The target is distal membrane-arm assembly complex protein 2 isoform X1 from Passeriformes, possibly a single domain of it.

Target sequence: MAALRAVRGSRGAPALRPPPGQRRGSSGGLRAHLGRWGQHLEAAAGWAERWRLRNLNAPRPTLRLTPDIAAAEFTLSCGGGVRFLGQPRWLRPGALRELPRLRHLPVVGVDLSGTPVTYGGLDNLVSLAHLAHLDLSGCPHLSDWALGRLHVFSGTLQHLALARCPQVSERGLAALHHLSSLRSLDLSGIPVPSPGRFRALLEAALPGCRILGLEEPRE

Starting minibinder sequence: MDFPELKERYERMLRERFGPELRPPILGELFLVSQERAAAGQPGALSPEAFERVVARVAREYEAHRR

Backbone model:
Amino acid sequence: MAALRAVRGSRGAPALRPPPGQRRGSSGGLRAHLGRWGQHLEAAAGWAERWRLRNLNAPRPTLRLTPDIAAAEFTLSCGGGVRFLGQPRWLRPGALRELPRLRHLPVVGVDLSGTPVTYGGLDNLVSLAHLAHLDLSGCPHLSDWALGRLHVFSGTLQHLALARCPQVSERGLAALHHLSSLRSLDLSGIPVPSPGRFRALLEAALPGCRILGLEEPRE
Amino acid sequence: MDFPELKERYERMLRERFGPELRPPILGELFLVSQERAAAGQPGALSPEAFERVVARVAREYEAHRR
């Protein structure tokens, strides 16, 4: 394929390169040629990583899987964990073979902490009717817009963790006002401009919810 | 200021215009702007012009994100 076509994401991903450096020396033609191959290899690696993320986050088929099993397969494939109603333990990666035996039980917990889940990947979770616990802490690809999608869990979600999500800001967190069933919300490691004021806003929107994080900065 | 009343007012104004995925971030932004105004000694409720500016901005940013 010619030059492994670069794909621009919905964000301004750098498909652009800095101005090329100057060639030097009597073997300048060879070095410039090798430099072009290095640039192609870097573009191909960028393509492969984006393709891998897209593949991991692709919607699981629900015609052959229940929504709960599809969500569980997605979660385990990403390296996360799931908990089914009435089961004492979380299922972790390596337990994919156990999912068919659990297909009649609802998923009540999803742990995607530290996983490469994306905005689109959340499509795998939105049909969960009994989700009570969701951990999205440390997810590097989740931005503020992903948090608006959590509205589907407003009647069931009791525990939400978003600790140390690098692309989440107070703009995204302000969208959580719809989660009226929340009992706990972990925002540890998410900096906001005025933590005390922002905590007051969330407490007014989510009465009875224990909020972790939003601490005033120290010296 | 009565936060539940303000939230219901803004929700009513948005319910027919936006679906359930976009309404939470629009409302969230409206709450942030209203809180900033209250901290500056202004009324928390936005004028119609300020309300529409926030709504238009968030809607544009959402559409840009979807692409």
């Amino acid at each position: 394929m010619a030059a492994l076509r670069a794909v621009r994401g919905s964000r301004g991903a750098p498909a652009l390169r800095p101005p090329p450096g100057q060639r030097r020396g009597s073997s300048g033609g060879l070095r410039a040629h090798l430099g072009r191959w290095g640039q192609h290899l870097e573009a191909a690696a960028g393509w492969a990583e984006r393709w891998r993320l897209r593949n991991l986050n692709a919607p699981r088929p629900t015609l052959r899987l229940t929504p709960d099993i599809a969500a569980a397969e997605f979660t385990l494939s990403c390296g996360g964990g799931v908990r089914f109603l009435g089961q004492p333990r979380w299922l972790r990666p390596g337990a994919l073979r156990e999912l068919p035996r659990l297909r009649h039980l609802p998923v009540v917990g999803v742990d995607l902490s530290g996983t490469p889940v994306t905005y689109g990947g959340l499509d795998n979770l939105v049909s969960l009717a009994h989700l009570a616990h969701l951990d999205l802490s440390g997810c590097p690809h989740l931005s503020d817009w992903a948090l608006g999608r959590l509205h589907v869990f407003s009647g069931t979600l009791q525990h939400l963790a978003l600790a140390r999500c690098p692309q989440v800001s107070e703009r995204g967190l302000a969208a959580l006002h719809h989660l009226s069933s929340l009992r706990s919300l972990d925002l540890s490691g998410i900096p906001v401009p005025s933590p005390g004021r922002f905590r007051a806003l969330l407490e007014a929107a989510l009465p009875g919810c224990r909020i972790l994080g939003l601490e005033e900065p120290r010296e | 200021m009565d936060f539940p009343e303000l939230k219901e007012r803004y929700e009513r104004m948005l319910r027919e215009r936006f679906g359930p995925e976009l309404r939470p971030p629009i409302l969230g932004e409206l709450f942030l702007v209203s809180q900033e105004r209250a901290a500056a000694g202004q009324p928390g409720a936005l004028s119609p012009e300020a309300f529409e500016r926030v709504v238009a901005r968030v809607a544009r940013e959402y559409e840009a994100h979807r692409r």

All structures and outcomes here are computed predictions, and none rests on a measurement.

## Round 1: E29Y

In the E29Y variant, the binder's predicted hold on the target is weaker. Binder E29, in helix 2, forms a salt bridge with target R171. Tyrosine still rests against that arginine but cannot pair with its charge, which probably contributes to the decline. The starting design remains the current lead.

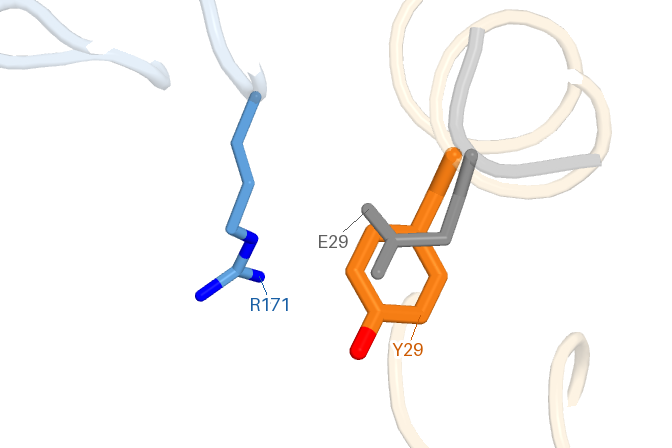
E29Y beside target R171, with the old side chain gray, the new one orange and target residues blue. Only one of the repeated predictions is pictured each time, with dashes for its possible hydrogen bonds; only those that persist from model to model count as bonds in the text.

## Round 2: F3S

Swap in F3S and the design ends up a weaker binder in the prediction. In helix 1, F3 lies against a nonpolar patch formed by target L201, A204 and A205. The small, polar serine makes no lasting contact, suggesting that the patch needs hydrophobic cover.

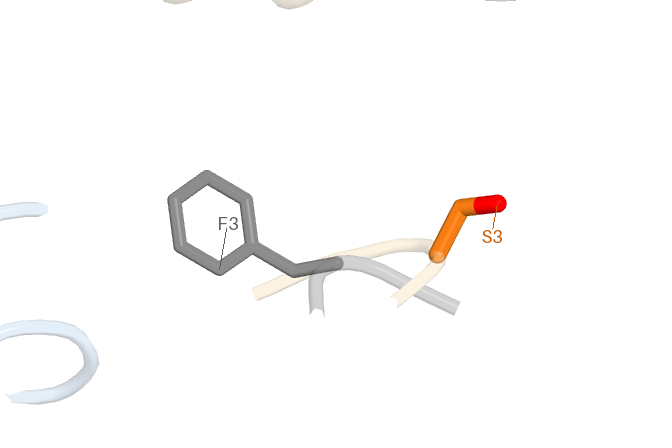
F3S, with the old binder overlaid on the new pose and no target residue near enough to draw.

## Round 3: A39W

In this model, A39W appears to leave the binder much worse at binding the target. The helix 2 alanine touches target R197, whereas tryptophan meets target L201 instead. Binder Q35 stops packing against R197, and binder E21 loses its salt bridge to target R149, so the bulky ring may displace the helix.

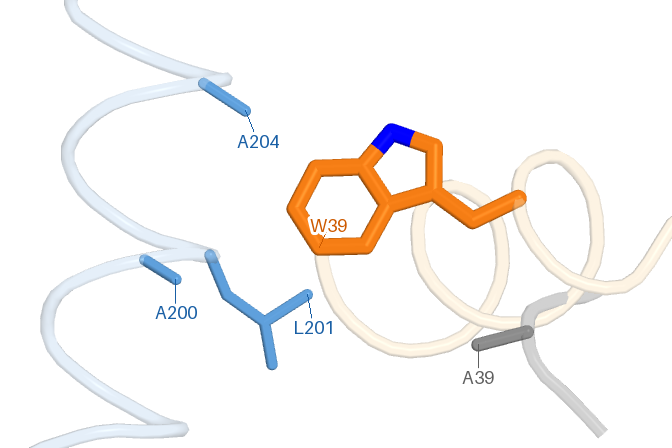
A39W with target A200, L201 and A204, the old binder overlaid on the new pose.

## Round 4: F31Y

The F31Y variant's affinity for the target is estimated to be far lower than that of the current lead. F31, in helix 2, contacts target H177 and L201, but tyrosine keeps only H177. The added hydroxyl is plausibly hard to accommodate in this partly nonpolar site.

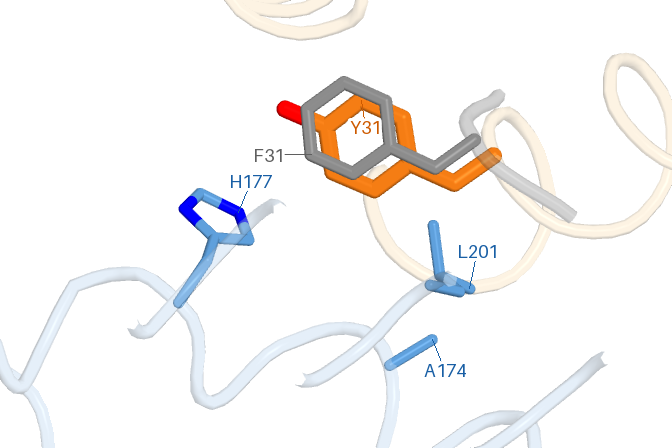
F31Y with target A174, H177 and L201.

## Round 5: E21Y

In the E21Y variant, the binder's modelled hold on the target is much weaker. Early in helix 2, E21 hydrogen-bonds to target Y119 and forms a salt bridge with target R149. The variant cannot be placed reliably, so a need for the carboxylate is inferred from the old contacts alone.

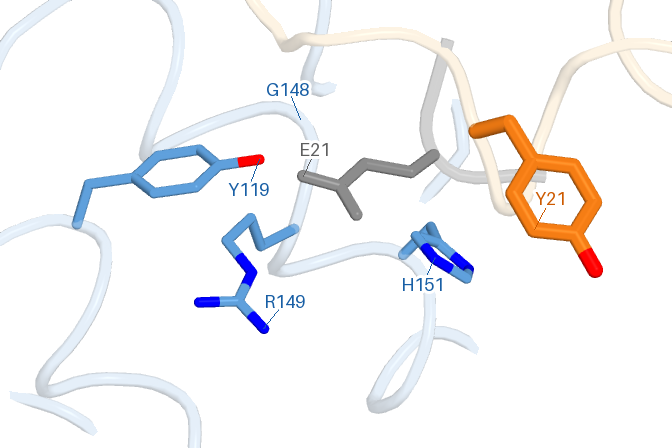
E21Y overlaid on the earlier pose, with target Y119, G148, R149 and H151.

## Round 6: F3V and Y62I

Swap in F3V and Y62I, and predicted binding ends up far weaker. Binder F3 covers the target patch around L201, while Y62, in helix 3, leans on target W145. Smaller, branched side chains may fill these sites poorly, but the variant's pose is uncertain and the two effects cannot be separated.

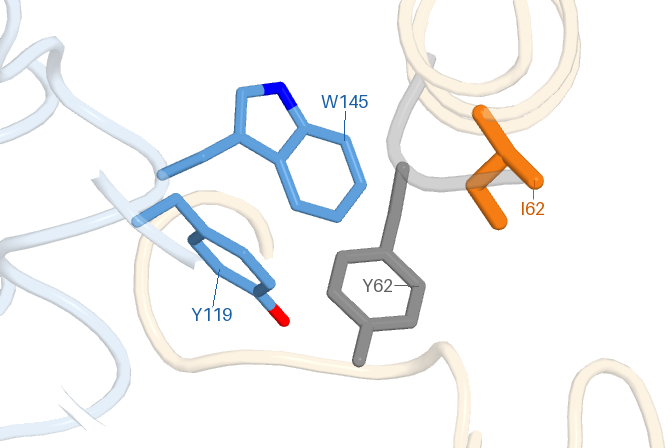
Y62I with target Y119 and W145.

## Round 7: A45L

In this model, A45L appears to leave the binder better at binding the target, and the variant becomes the current lead. Neither side chain at this loop position makes steady contact with the target. Elsewhere, binder P25 gains contact with target G148, while binder P20 leaves target H151 and binder E21 loses its hydrogen bond to target Y119. These shifts do not explain the improvement.

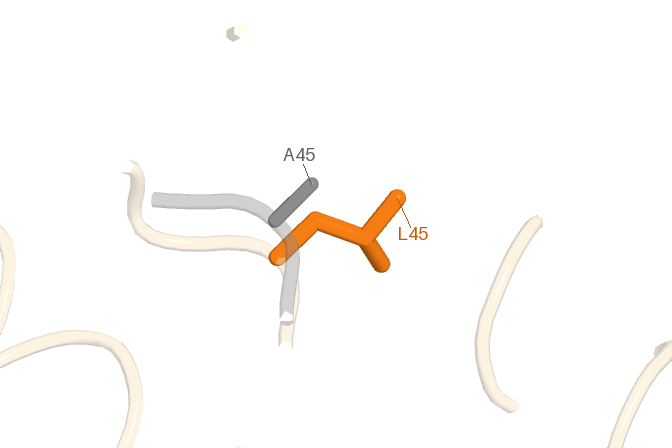
A45L, with no target residue near enough to draw.

## Round 8: G28F and Q35W

With G28F and Q35W, affinity is estimated to be far below that of the current lead. In helix 2, G28 grazes target A174, A175 and H177, and Q35 hydrogen-bonds to the backbone of target R197. No dependable pose emerges. Crowding at position 28, loss of the glutamine's hydrogen bond, or both could be responsible.

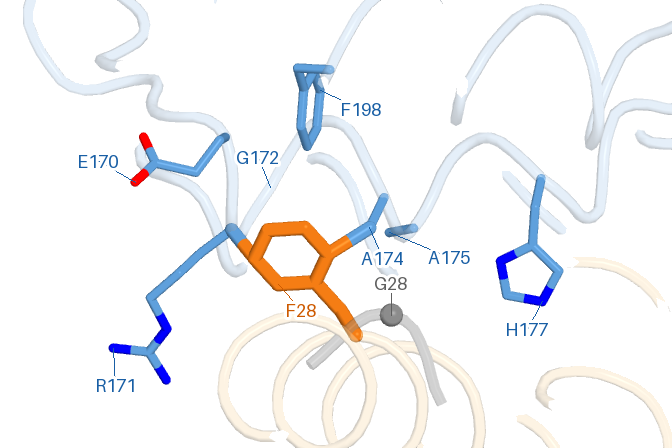
G28F with nearby target residues, including A174, A175 and H177.

## Round 9: E29P and Y62A

In the variant carrying E29P and Y62A, the binder's predicted hold is much weaker. In the current lead, E29 pairs with target R171, and binder Y62 hydrogen-bonds to target Y119 while touching target W145. The variant's placement is unresolved. Proline removes the charge and may distort helix 2, while alanine gives up the aromatic surface.

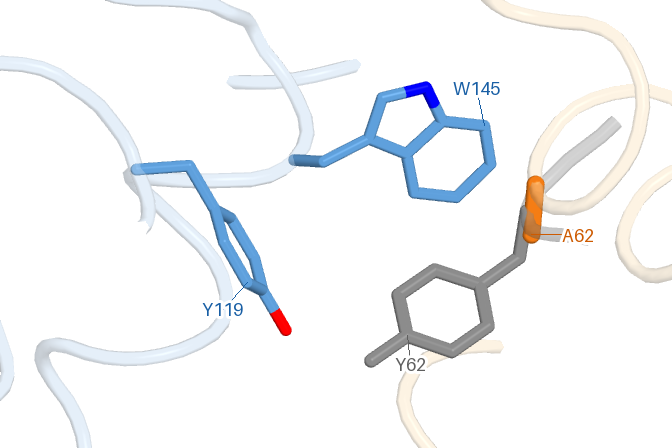
Y62A overlaid on the earlier pose, with target Y119 and W145.

## Round 10: E29Q and R66P

Swap in E29Q and R66P, and the design is expected to be a far weaker binder. Binder Q29 trades the salt bridge with target R171 for packing and a hydrogen bond to its backbone. In helix 3, R66 only brushes target Y119, and proline makes no stable contact. Either the lost charge pair or a disturbed helix end could account for the drop.

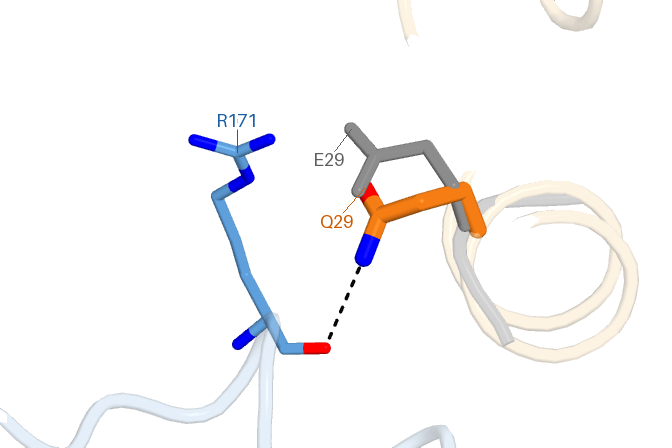
E29Q with target R171.

## Round 11: L22F and G28E

In this model, L22F with G28E appears to leave the binder much worse at binding. L22, in helix 2, sits against target H151 and H178, and binder G28 lies close to target A174 and A175. Both replacements add bulk, and glutamate may bury a charge, but without a trustworthy pose the cause stays open.

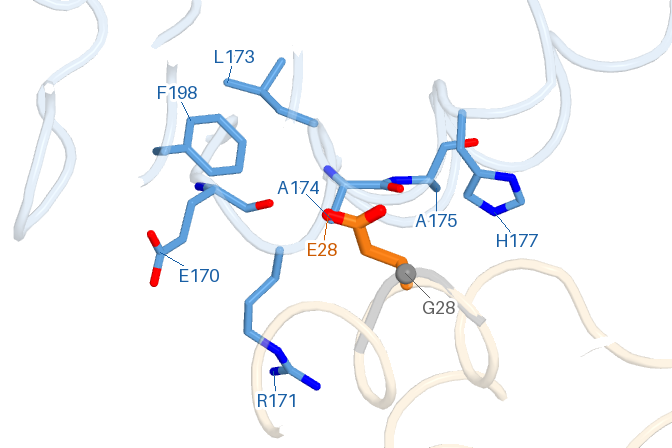
G28E overlaid on the earlier pose, with target residues including A174, A175 and H177.

## Round 12: E29W and F31L

The affinity of the variant with E29W and F31L is estimated to be far lower than the current lead's. The mutations remove the charge that pairs with target R171 and the ring that spans target H177 and L201. Either loss may matter, though the new contacts cannot be assigned with confidence.

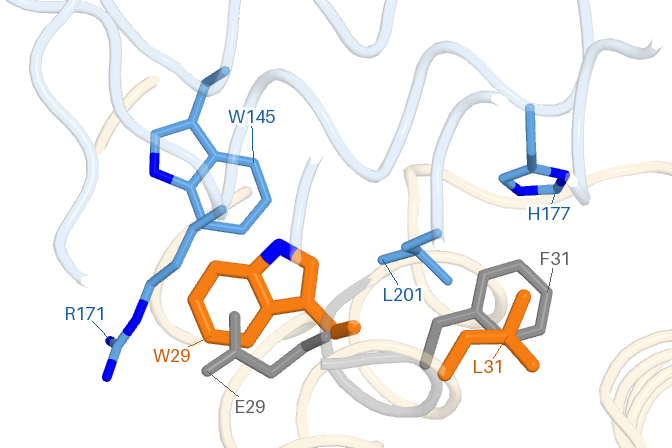
E29W and F31L with target W145, R171, H177 and L201.

## Round 13: G28E and Q35N

With G28E and Q35N, the binder's computed hold on the target is much weaker. Glutamate again replaces the closely approaching glycine, and asparagine may be too short to reach the backbone of target R197. The pose is unreliable, as with each G28 replacement so far. This suggests limited room, although none tests that position alone.

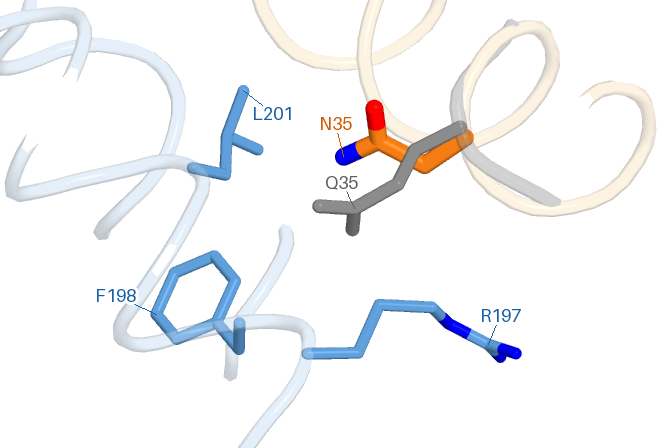
Q35N overlaid on the earlier pose, with target R197, F198 and L201.

## Round 14: P24N

Swap in P24N and the design ends up a stronger predicted binder, so this mutation joins A45L in the current lead. The helix 2 residue keeps its backbone hydrogen bond to target H177, while its packing moves from target H151 and A175 to H177 and H178. Binder P20 returns to H151, and binder E21 regains its hydrogen bond to target Y119 and its packing against target R149. Removing a rigid proline may let this stretch settle better.

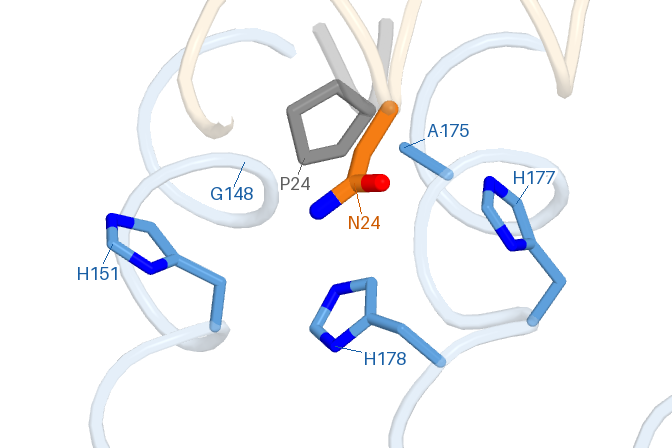
P24N with target G148, H151, A175, H177 and H178.

## Round 15: F3N

In this model, F3N appears to leave the binder worse at binding the target. Like serine, asparagine gives up the contacts with target L201, A204 and A205. Binder F31 and L32 also part from L201, which suggests that F3 supports a shared hydrophobic cluster.

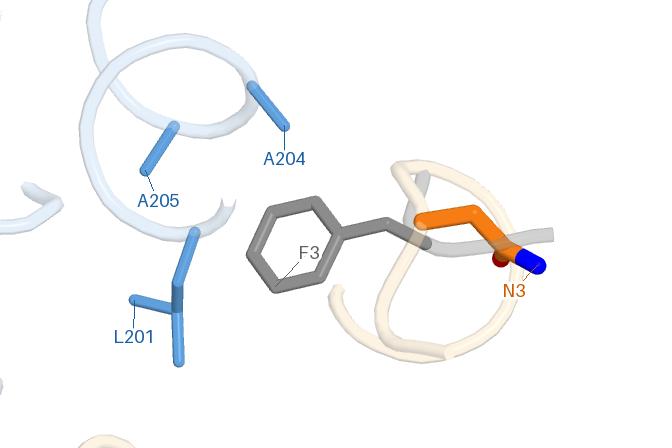
F3N with target L201, A204 and A205.

## Round 16: P25L and H65F

With P25L and H65F, affinity is estimated to be higher than that of the current lead, and both mutations are kept. In helix 2, L25 retains proline's contacts with target W145 and A175 and adds G148. In helix 3, F65 meets target Y119 and W145, as histidine does. Binder E21 and R66 also gain packing against Y119. Fuller nonpolar cover of these aromatic residues is a plausible reason, but neither mutation can be credited alone.

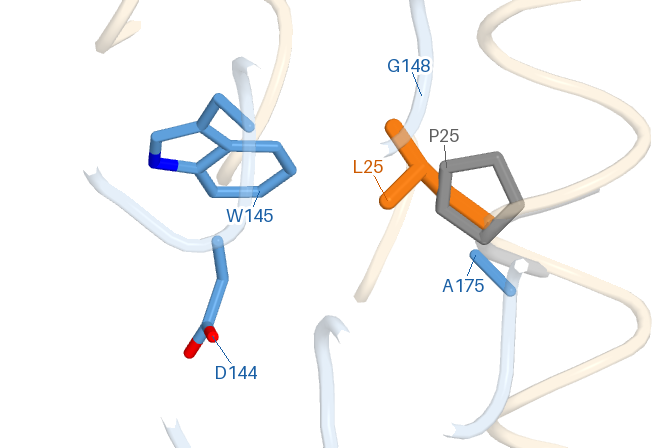
P25L with target D144, W145, G148 and A175.

## What the predictions favor

The best design carries P24N, P25L, A45L and H65F. It has a confidently modelled interface and is predicted to bind far better than the starting design.

Final sequence: MDFPELKERYERMLRERFGPELRNLILGELFLVSQERAAAGQPGLLSPEAFERVVARVAREYEAFRR

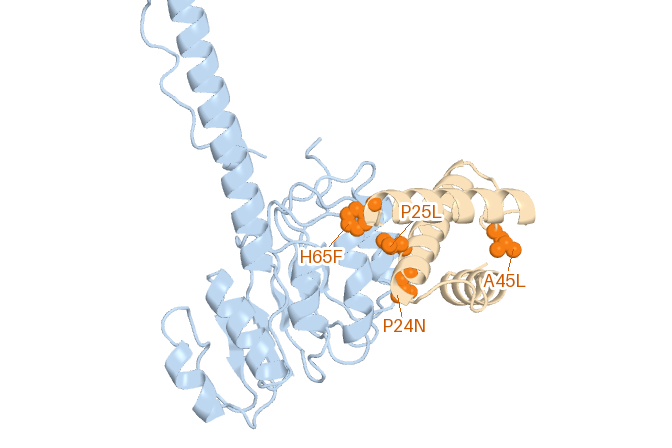
The final complex, with the target pale blue, the binder pale orange and the side chains changed by P24N, P25L, A45L and H65F as orange spheres.

The predictions favor a hydrophobic face flanked by charge pairs, carried mostly by binder helix 2. Phenylalanines at binder positions 3 and 31 cover the region around target L201, with binder L32 against target F198. Binder L25, Y62 and F65 surround target W145. Glutamate suits binder position 21, opposite target R149, and position 29, which joins binder E61 in pairing with target R171. Binder N24 and Q35 supply hydrogen bonds to target H177 and R197, respectively. Leucine is favored at binder position 45 for reasons the contacts do not reveal.

The predictions disfavor small polar residues at binder position 3, a hydroxyl on F31, tryptophan at 39 and loss of the acid at 21 or 29. Bulk at 28, smaller side chains at 62, replacement of Q35 and new helical prolines also look unfavorable, although that evidence comes only from paired mutations.